Researcher: A glutamine on a helix lies beneath the binder's CDR3 loop at this site. The target is a putative restriction endonuclease domain-containing protein from Bryobacterales, possibly just one domain, and the binder is a nanobody.

Target: MDASDPDQYLRGAPELVIEVKSPSNTRRQLQELAALCLANGALEFWIVDPDASNVSVVRAEGSAVVYASGSCIPLAPFRGGELAVDEIFG

Starting nanobody: QVQLVESGGGLVQPGGSLRLSCAASGITSGVALMGWYRQAPGKQRELVARSKSDGSAEYADSVKGRFTISRDNDKSTVYLQMNSLKPEDTAVYYCNIFYIPYDDWGVENSWGQGTQVTVSS

The two are predicted to dock like this:
Amino acid sequence: MDASDPDQYLRGAPELVIEVKSPSNTRRQLQELAALCLANGALEFWIVDPDASNVSVVRAEGSAVVYASGSCIPLAPFRGGELAVDEIFG
Amino acid sequence: QVQLVESGGGLVQPGGSLRLSCAASGITSGVALMGWYRQAPGKQRELVARSKSDGSAEYADSVKGRFTISRDNDKSTVYLQMNSLKPEDTAVYYCNIFYIPYDDWGVENSWGQGTQVTVSS
Repeated sequence: MDASDPDQYLRGAPELVIEVKSPSNTRRQLQELAALCLANGALEFWIVDPDASNVSVVRAEGSAVVYASGSCIPLAPFRGGELAVDEIFG
Repeated sequence: QVQLVESGGGLVQPGGSLRLSCAASGITSGVALMGWYRQAPGKQRELVARSKSDGSAEYADSVKGRFTISRDNDKSTVYLQMNSLKPEDTAVYYCNIFYIPYDDWGVENSWGQGTQVTVSS
């Protein structure tokens, strides 16, 4: 998968897309990618924010959920179980 | 709340043209993917064309060169110009708007009621 081609998601997106916030990507760029991925079938789009030590989980409809240090992200739509946020930043 | 008003469907002969429009309200400042899907009898809904926020457009292979999507951001309206229509284009056409406001990550995924396009002699 060529990460430099945002149109690659036209033919279907992975069920889970994870992007790490960095100085080189803007909020608007991440929002544009989230919209494309979710519109093309992704179940969740995660924004990992290393500066805030949290993960924002965006779904195809409704409000995003923010999981902070000390909490766990449910993986029910995927394999089940959960992922501790601290393991990501660990 | 995003709301959609579709228009422009109908019956045309092969080789004819139609222009669909979809006016949205409730979009202010954010990312909006605005486009058209279609569903023919017995088939799954498929993307026809989508206009992205940067002004670029995406098309299904089956409509490239015949259909043109455009949008008027000031009016939050997307248009689909359909030329050289074929019987295979017969379907219900649905406007879709996928909207994320700039100031939060909430998603609104809104669909129109559908407009019938029929291409037959």

Modeller: That glutamine is the target's Gln31, numbering each chain sequentially rather than by an antibody scheme. All structures and binding outcomes here are computed predictions, not measurements.

Researcher: The starting nanobody is our baseline. What about changing its arginine 50 to proline and valine 107 to alanine? Arg50 hydrogen-bonds to target Asn40; Val107 rests against the target's Ala60–Gly62 loop.

Modeller: The mutant ranks far lower, with no reliable pose. Proline cannot donate that hydrogen bond and alanine offers less surface, so either could matter.

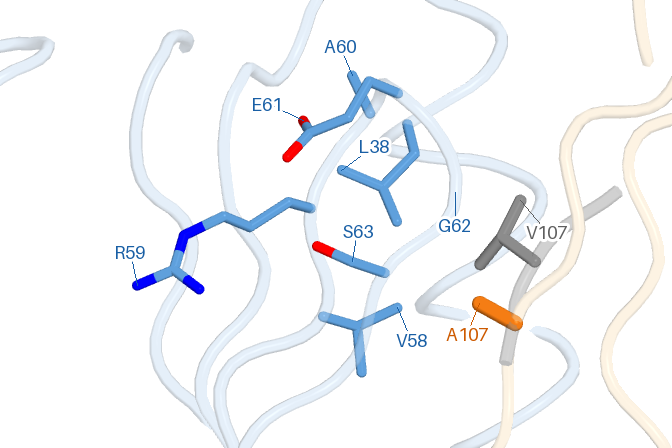
Valine 107 to alanine near target Ala60, Glu61 and Gly62, with the old side chain gray, the new orange and target residues blue. Only one of the repeated predictions is pictured each time, with dashes for its possible hydrogen bonds; the discussion ignores those that don't recur across predictions.

Researcher: Alanine 32 to aspartate, with glycine 106 to proline? Ala32 has no stable contact, and Gly106 grazes target Gly62, Ser63 and Ala64.

Modeller: Binding is predicted to be much weaker, and the placement is uncertain. Aspartate may repel target Glu32, or proline may distort CDR3.

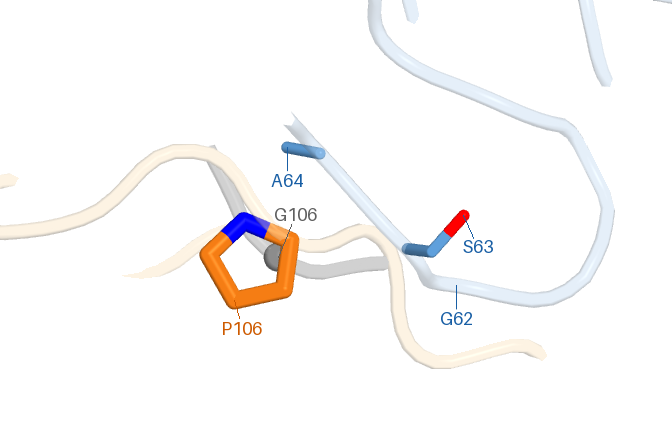
Glycine 106 to proline beside target Gly62, Ser63 and Ala64.

Researcher: Valine 31 to arginine and tryptophan 105 to methionine? Val31 touches target Gln31 and Glu32; Trp105 lies against target Arg27, Leu30, Gln31, Ile47 and Val58.

Modeller: The modelled interaction gets far weaker, without a dependable pose. Methionine may underfill the space between helix and strands, though the arginine could contribute.

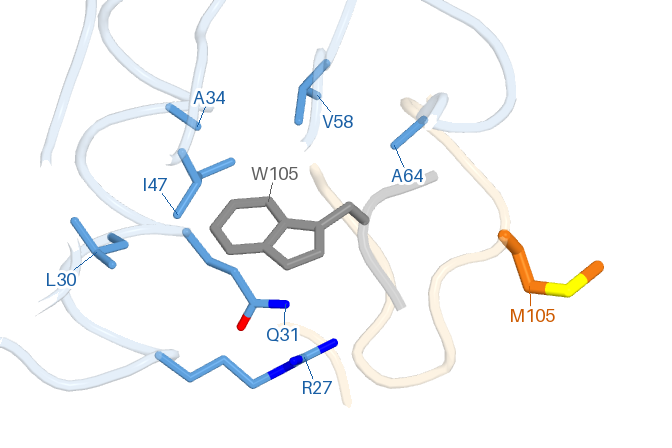
Tryptophan 105 to methionine, overlaid on the baseline pose, near target Leu30, Ile47 and Val58.

Researcher: Leucine 33 to methionine, plus arginine 50 to serine? Leu33 contacts target Ala35 and Leu36, and Arg50 reaches Asn40.

Modeller: This ranks far lower and has no convincing pose. Methionine stays nonpolar, so I suspect serine's short reach more.

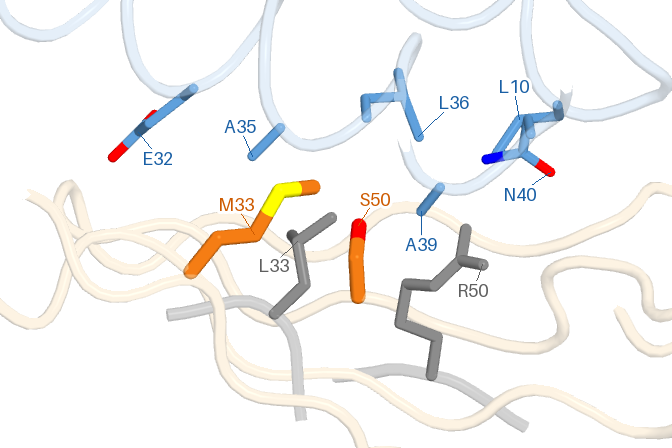
Leucine 33 to methionine and arginine 50 to serine near target Ala35, Leu36 and Asn40.

Researcher: And leucine 33 to glutamate, at that Ala35–Leu36 patch, with tyrosine 102 to phenylalanine? Tyr102 leans on target Arg28 and makes backbone hydrogen bonds with Arg27 and Gln31.

Modeller: Predicted binding is far weaker, the pose unresolved. Phenylalanine keeps the ring, making a charge against nonpolar residues the likelier problem.

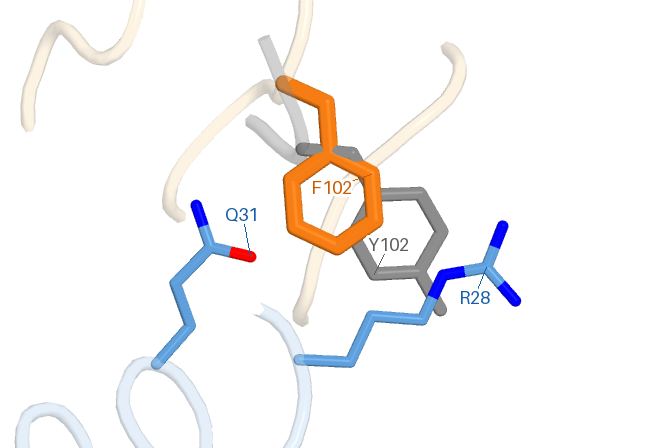
Tyrosine 102 to phenylalanine, overlaid on the baseline pose, near target Arg28 and Gln31.

Researcher: Phenylalanine 98 to isoleucine and tryptophan 105 to arginine? Phe98 covers target Ala35, Leu38, Ala39 and Ala60, while Trp105 sits between helix and strands.

Modeller: The mutant falls far down the ranking, with no trustworthy placement. Both aromatic rings go, and arginine probably suits the greasy pocket poorly.

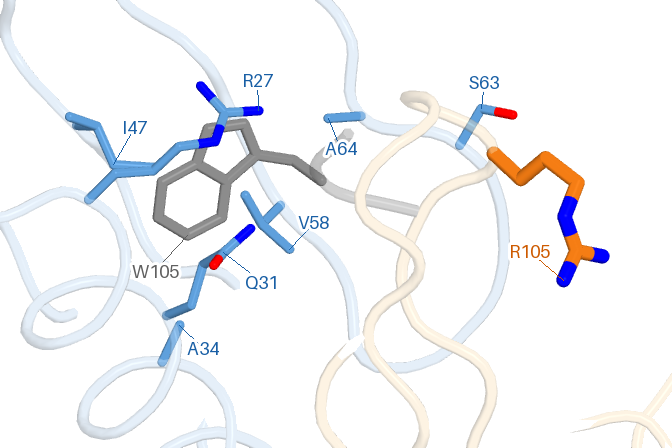
Tryptophan 105 to arginine, overlaid on the baseline pose, near target Gln31, Ile47 and Val58.

Researcher: What about arginine 50 to lysine, facing target Asn40, and tryptophan 105 to phenylalanine in that pocket?

Modeller: It is predicted to bind much more weakly, and no clear pose emerges. Charge and aromaticity survive, so size or hydrogen-bond geometry may matter at either position.

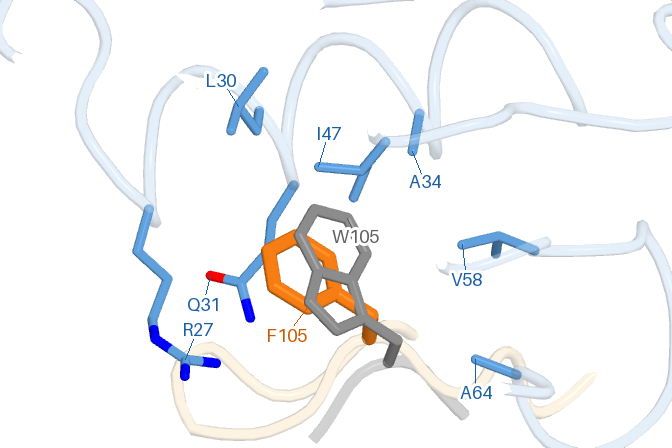
Tryptophan 105 to phenylalanine near target Leu30, Ile47 and Val58.

Researcher: Isoleucine 100 to threonine and valine 107 to serine? Ile100 meets target Gln31, Ala34 and Ala35; Val107 meets Ala60 and Glu61 and pairs backbones with Gly62.

Modeller: The modelled interaction weakens greatly, leaving the pose in doubt. Both substitutions trade hydrophobic surface for a hydroxyl, plausibly loosening the packing.

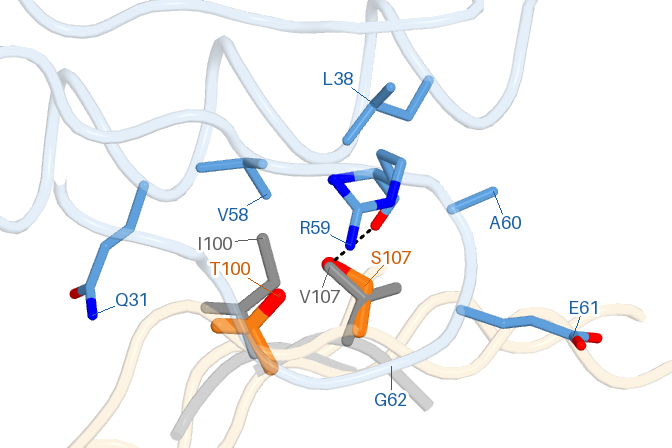
Isoleucine 100 to threonine and valine 107 to serine near target Gln31, Ala60 and Glu61.

Researcher: Lysine 52 to arginine, with glutamate 108 to threonine? Lys52 forms a salt bridge with target Asp7; Glu108 has no lasting contact.

Modeller: This ranks higher and becomes the baseline, carrying both substitutions. Arg52 keeps the bridge and adds packing against target Leu36, while Thr108 makes no stable contact and Trp105 leaves target Arg27. Arginine's broader tip may help, but so might removing an acid.

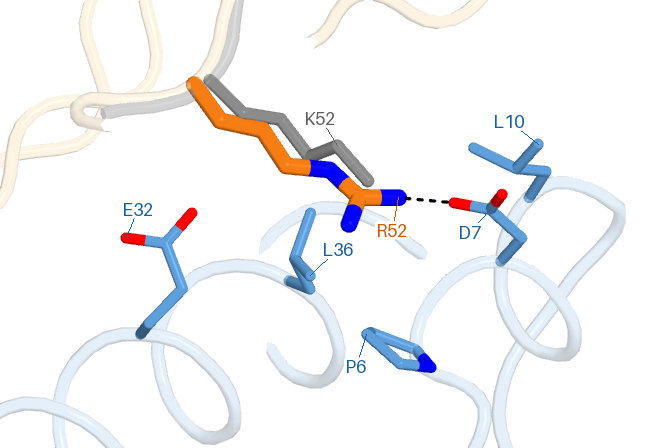
Lysine 52 to arginine near target Asp7 and Leu36.

Researcher: Valine 31 to methionine, and tryptophan 105 to threonine? Val31 adjoins target Gln31 and Glu32; Trp105 contacts Leu30, Gln31, Ile47 and Val58.

Modeller: Expected binding is far weaker, with no reliable pose. Threonine probably leaves much of the pocket empty, though methionine's effect is inseparable.

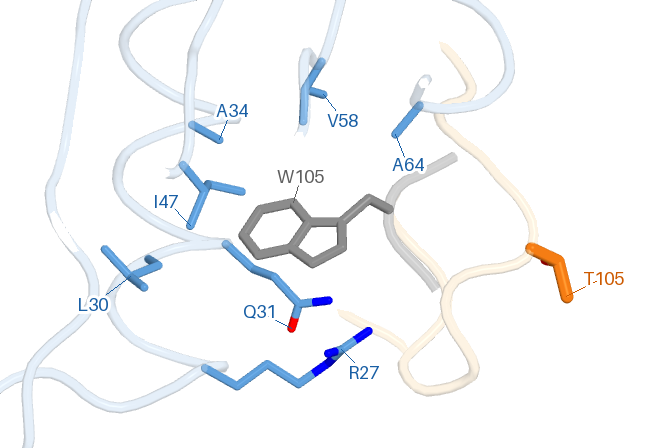
Tryptophan 105 to threonine, overlaid on the baseline pose, near target Leu30, Ile47 and Val58.

Researcher: Leucine 33 to methionine, now with serine 53 to glycine? Leu33 lies on target Ala35 and Leu36; Ser53 has no consistent partner.

Modeller: It ranks lower. Met33 keeps those contacts, Gly53 brushes target Arg28 and Glu32, and Trp105 regains Arg27. The contacts don't explain the decline.

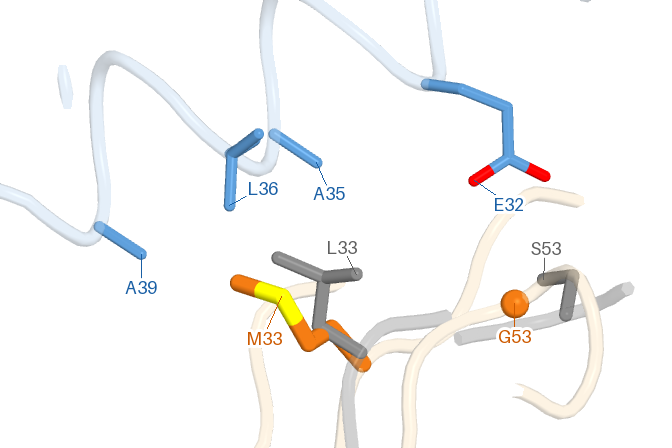
Leucine 33 to methionine and serine 53 to glycine near target Glu32, Ala35 and Leu36.

Researcher: Arginine 50 to phenylalanine, at target Asn40, together with tryptophan 105 to methionine, at the Leu30, Ile47 and Val58 pocket?

Modeller: The modelled interaction gets much weaker, and the binder has no settled position. Losing a hydrogen-bond donor or the large ring could each account for that.

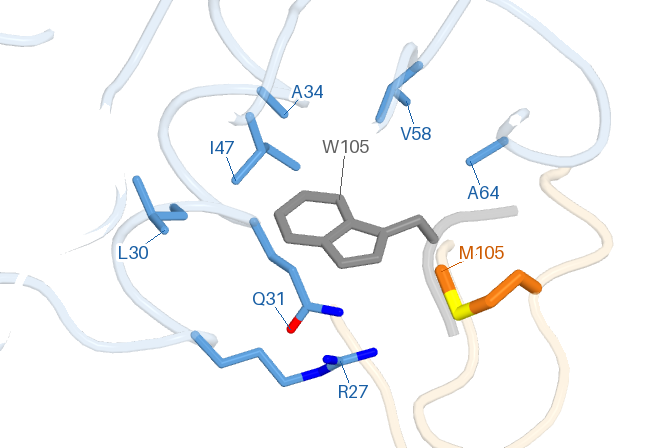
Tryptophan 105 to methionine, overlaid on the baseline pose, near target Leu30, Gln31 and Val58.

Researcher: Alanine 32 to valine, and arginine 52 to lysine? Ala32 lacks a steady contact; Arg52 bridges to target Asp7 and touches Leu36.

Modeller: The mutant is predicted to bind more weakly. The pose shifts: Val32 meets target Arg28, and Lys52 touches Leu36 but misses Asp7, while new hydrogen bonds form along the helix. Lysine makes that bridge in the starting design, so the shift may be what breaks it.

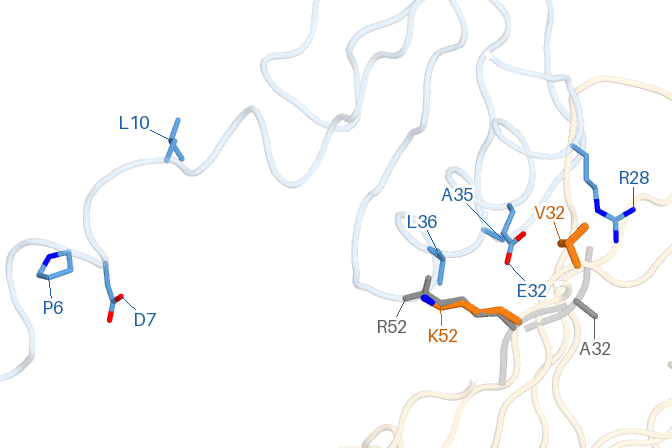
Alanine 32 to valine and arginine 52 to lysine near target Asp7, Arg28 and Leu36.

Researcher: Tyrosine 102 to aspartate and valine 107 to arginine? Tyr102 contacts target Arg27 and Arg28; Val107 lies along the Ala60–Gly62 loop.

Modeller: That ranks far lower. Asp102 forms a salt bridge with target Arg28 and Arg107 hydrogen-bonds to the loop's backbone, but binder Ile100 and Asp104 lose their contacts with target Gln31. The new polar bonds may not repay that loss and the water they displace.

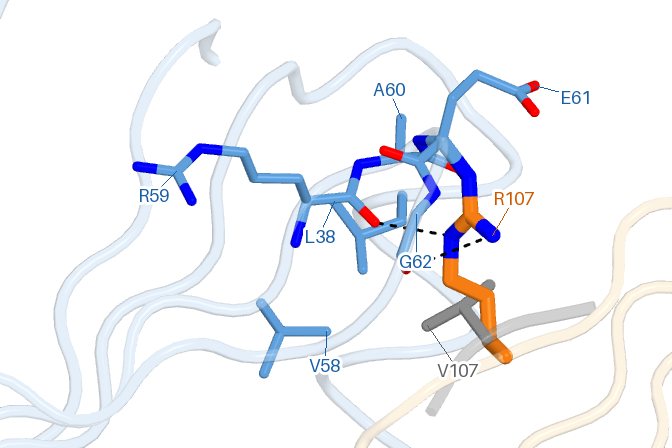
Valine 107 to arginine near target Arg59, Ala60, Glu61 and Gly62.

Researcher: Alanine 32 to leucine, with phenylalanine 98 to tyrosine? Ala32 has no firm partner; Phe98 touches target Ala35, Leu38, Ala39 and Ala60.

Modeller: It is predicted to bind more tightly, and both substitutions enter the baseline. Leu32 spans target Arg28, Gln31, Glu32 and Ala35, taking over helix surface from binder Val31, while Tyr98 retains only Ala35 and Ala39. Binder Leu33 and Ser53 gain target Glu32, and Arg50 gains Leu36. Leucine's fit seems the likelier cause, though neither substitution appears alone.

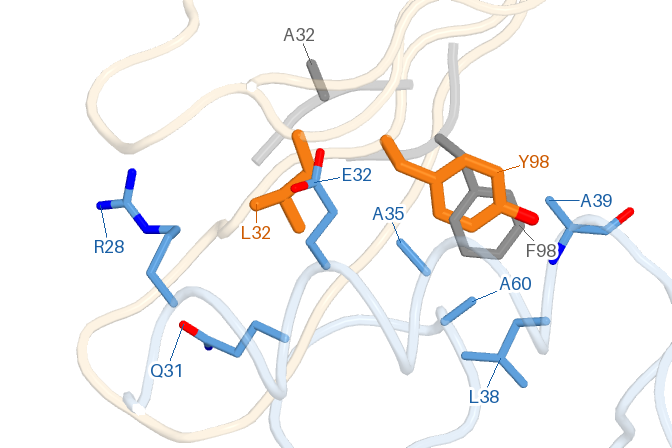
Alanine 32 to leucine and phenylalanine 98 to tyrosine near target Gln31, Glu32, Ala35 and Ala39.

Researcher: Arginine 50 to threonine and arginine 52 to histidine? Arg50 contacts target Leu36 and Asn40; Arg52 pairs with Asp7.

Modeller: The modelled interaction gets weaker. Thr50 loses steady contact, and His52 touches target Leu36 without bridging to Asp7. Shorter, largely neutral side chains probably cannot reach those polar partners, although the pose survives.

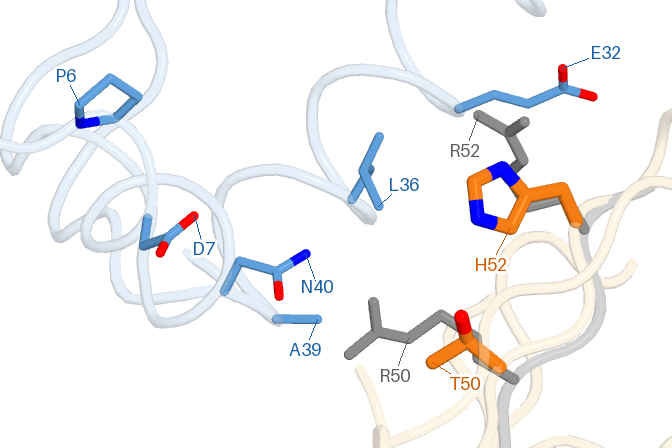
Arginine 50 to threonine and arginine 52 to histidine near target Asp7, Leu36 and Asn40.

Researcher: Leucine 32 to tyrosine, with isoleucine 100 to leucine? Leu32 spans the target helix from Arg28 to Ala35; Ile100 touches Arg28 and Gln31.

Modeller: The mutant ranks far lower. Tyr32 makes no stable contact, Leu100 sits on target Gln31 and Ala35, and binder Leu33 and Ser53 lose Glu32. Tyrosine may be too bulky for leucine's niche, though the other substitution could share responsibility.

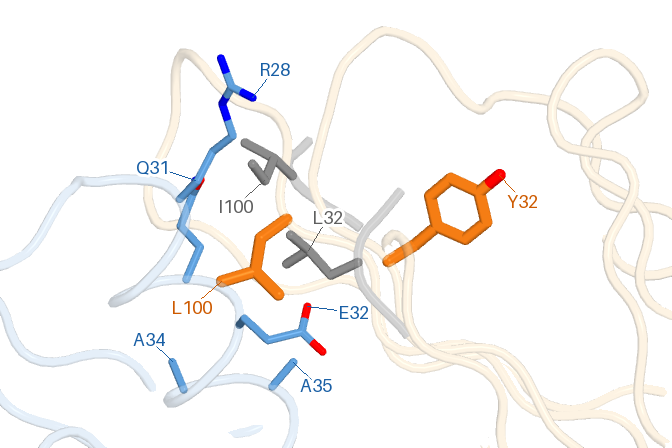
Leucine 32 to tyrosine and isoleucine 100 to leucine near target Arg28, Gln31 and Ala35.

Researcher: Which design comes out best overall?

Modeller: The baseline carrying Leu32, Arg52, Tyr98 and Thr108. It ranks far above the start, with moderate confidence in its predicted interface.

Final nanobody: QVQLVESGGGLVQPGGSLRLSCAASGITSGVLLMGWYRQAPGKQRELVARSRSDGSAEYADSVKGRFTISRDNDKSTVYLQMNSLKPEDTAVYYCNIYYIPYDDWGVTNSWGQGTQVTVSS

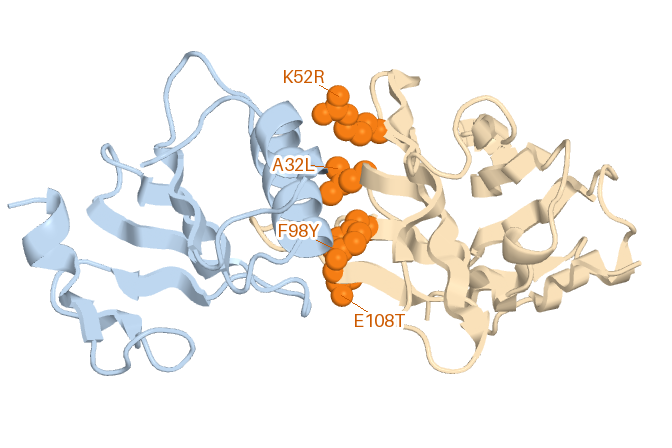
The final complex, with the target pale blue, the binder pale orange and side chains differing from the start as orange spheres.

Researcher: So what does this target want from a binder?

Modeller: The predictions favor nonpolar cover along the target helix from Arg28 to Ala39: binder Leu32, Leu33 and Ile100, with an aromatic ring at 98. They favor Trp105 against target Leu30 and Ile47, CDR3 backbone hydrogen bonds to target Gln31, and Val107 along the Ala60–Gly62 loop. Long binder arginines at 50 and 52 reach target Asn40 and Asp7.

They disfavor replacing Trp105, shortening those arginines, putting aspartate or tyrosine at 32, and swapping nonpolar contacts for polar ones. Because every mutant pairs substitutions, each single-position preference remains an inference.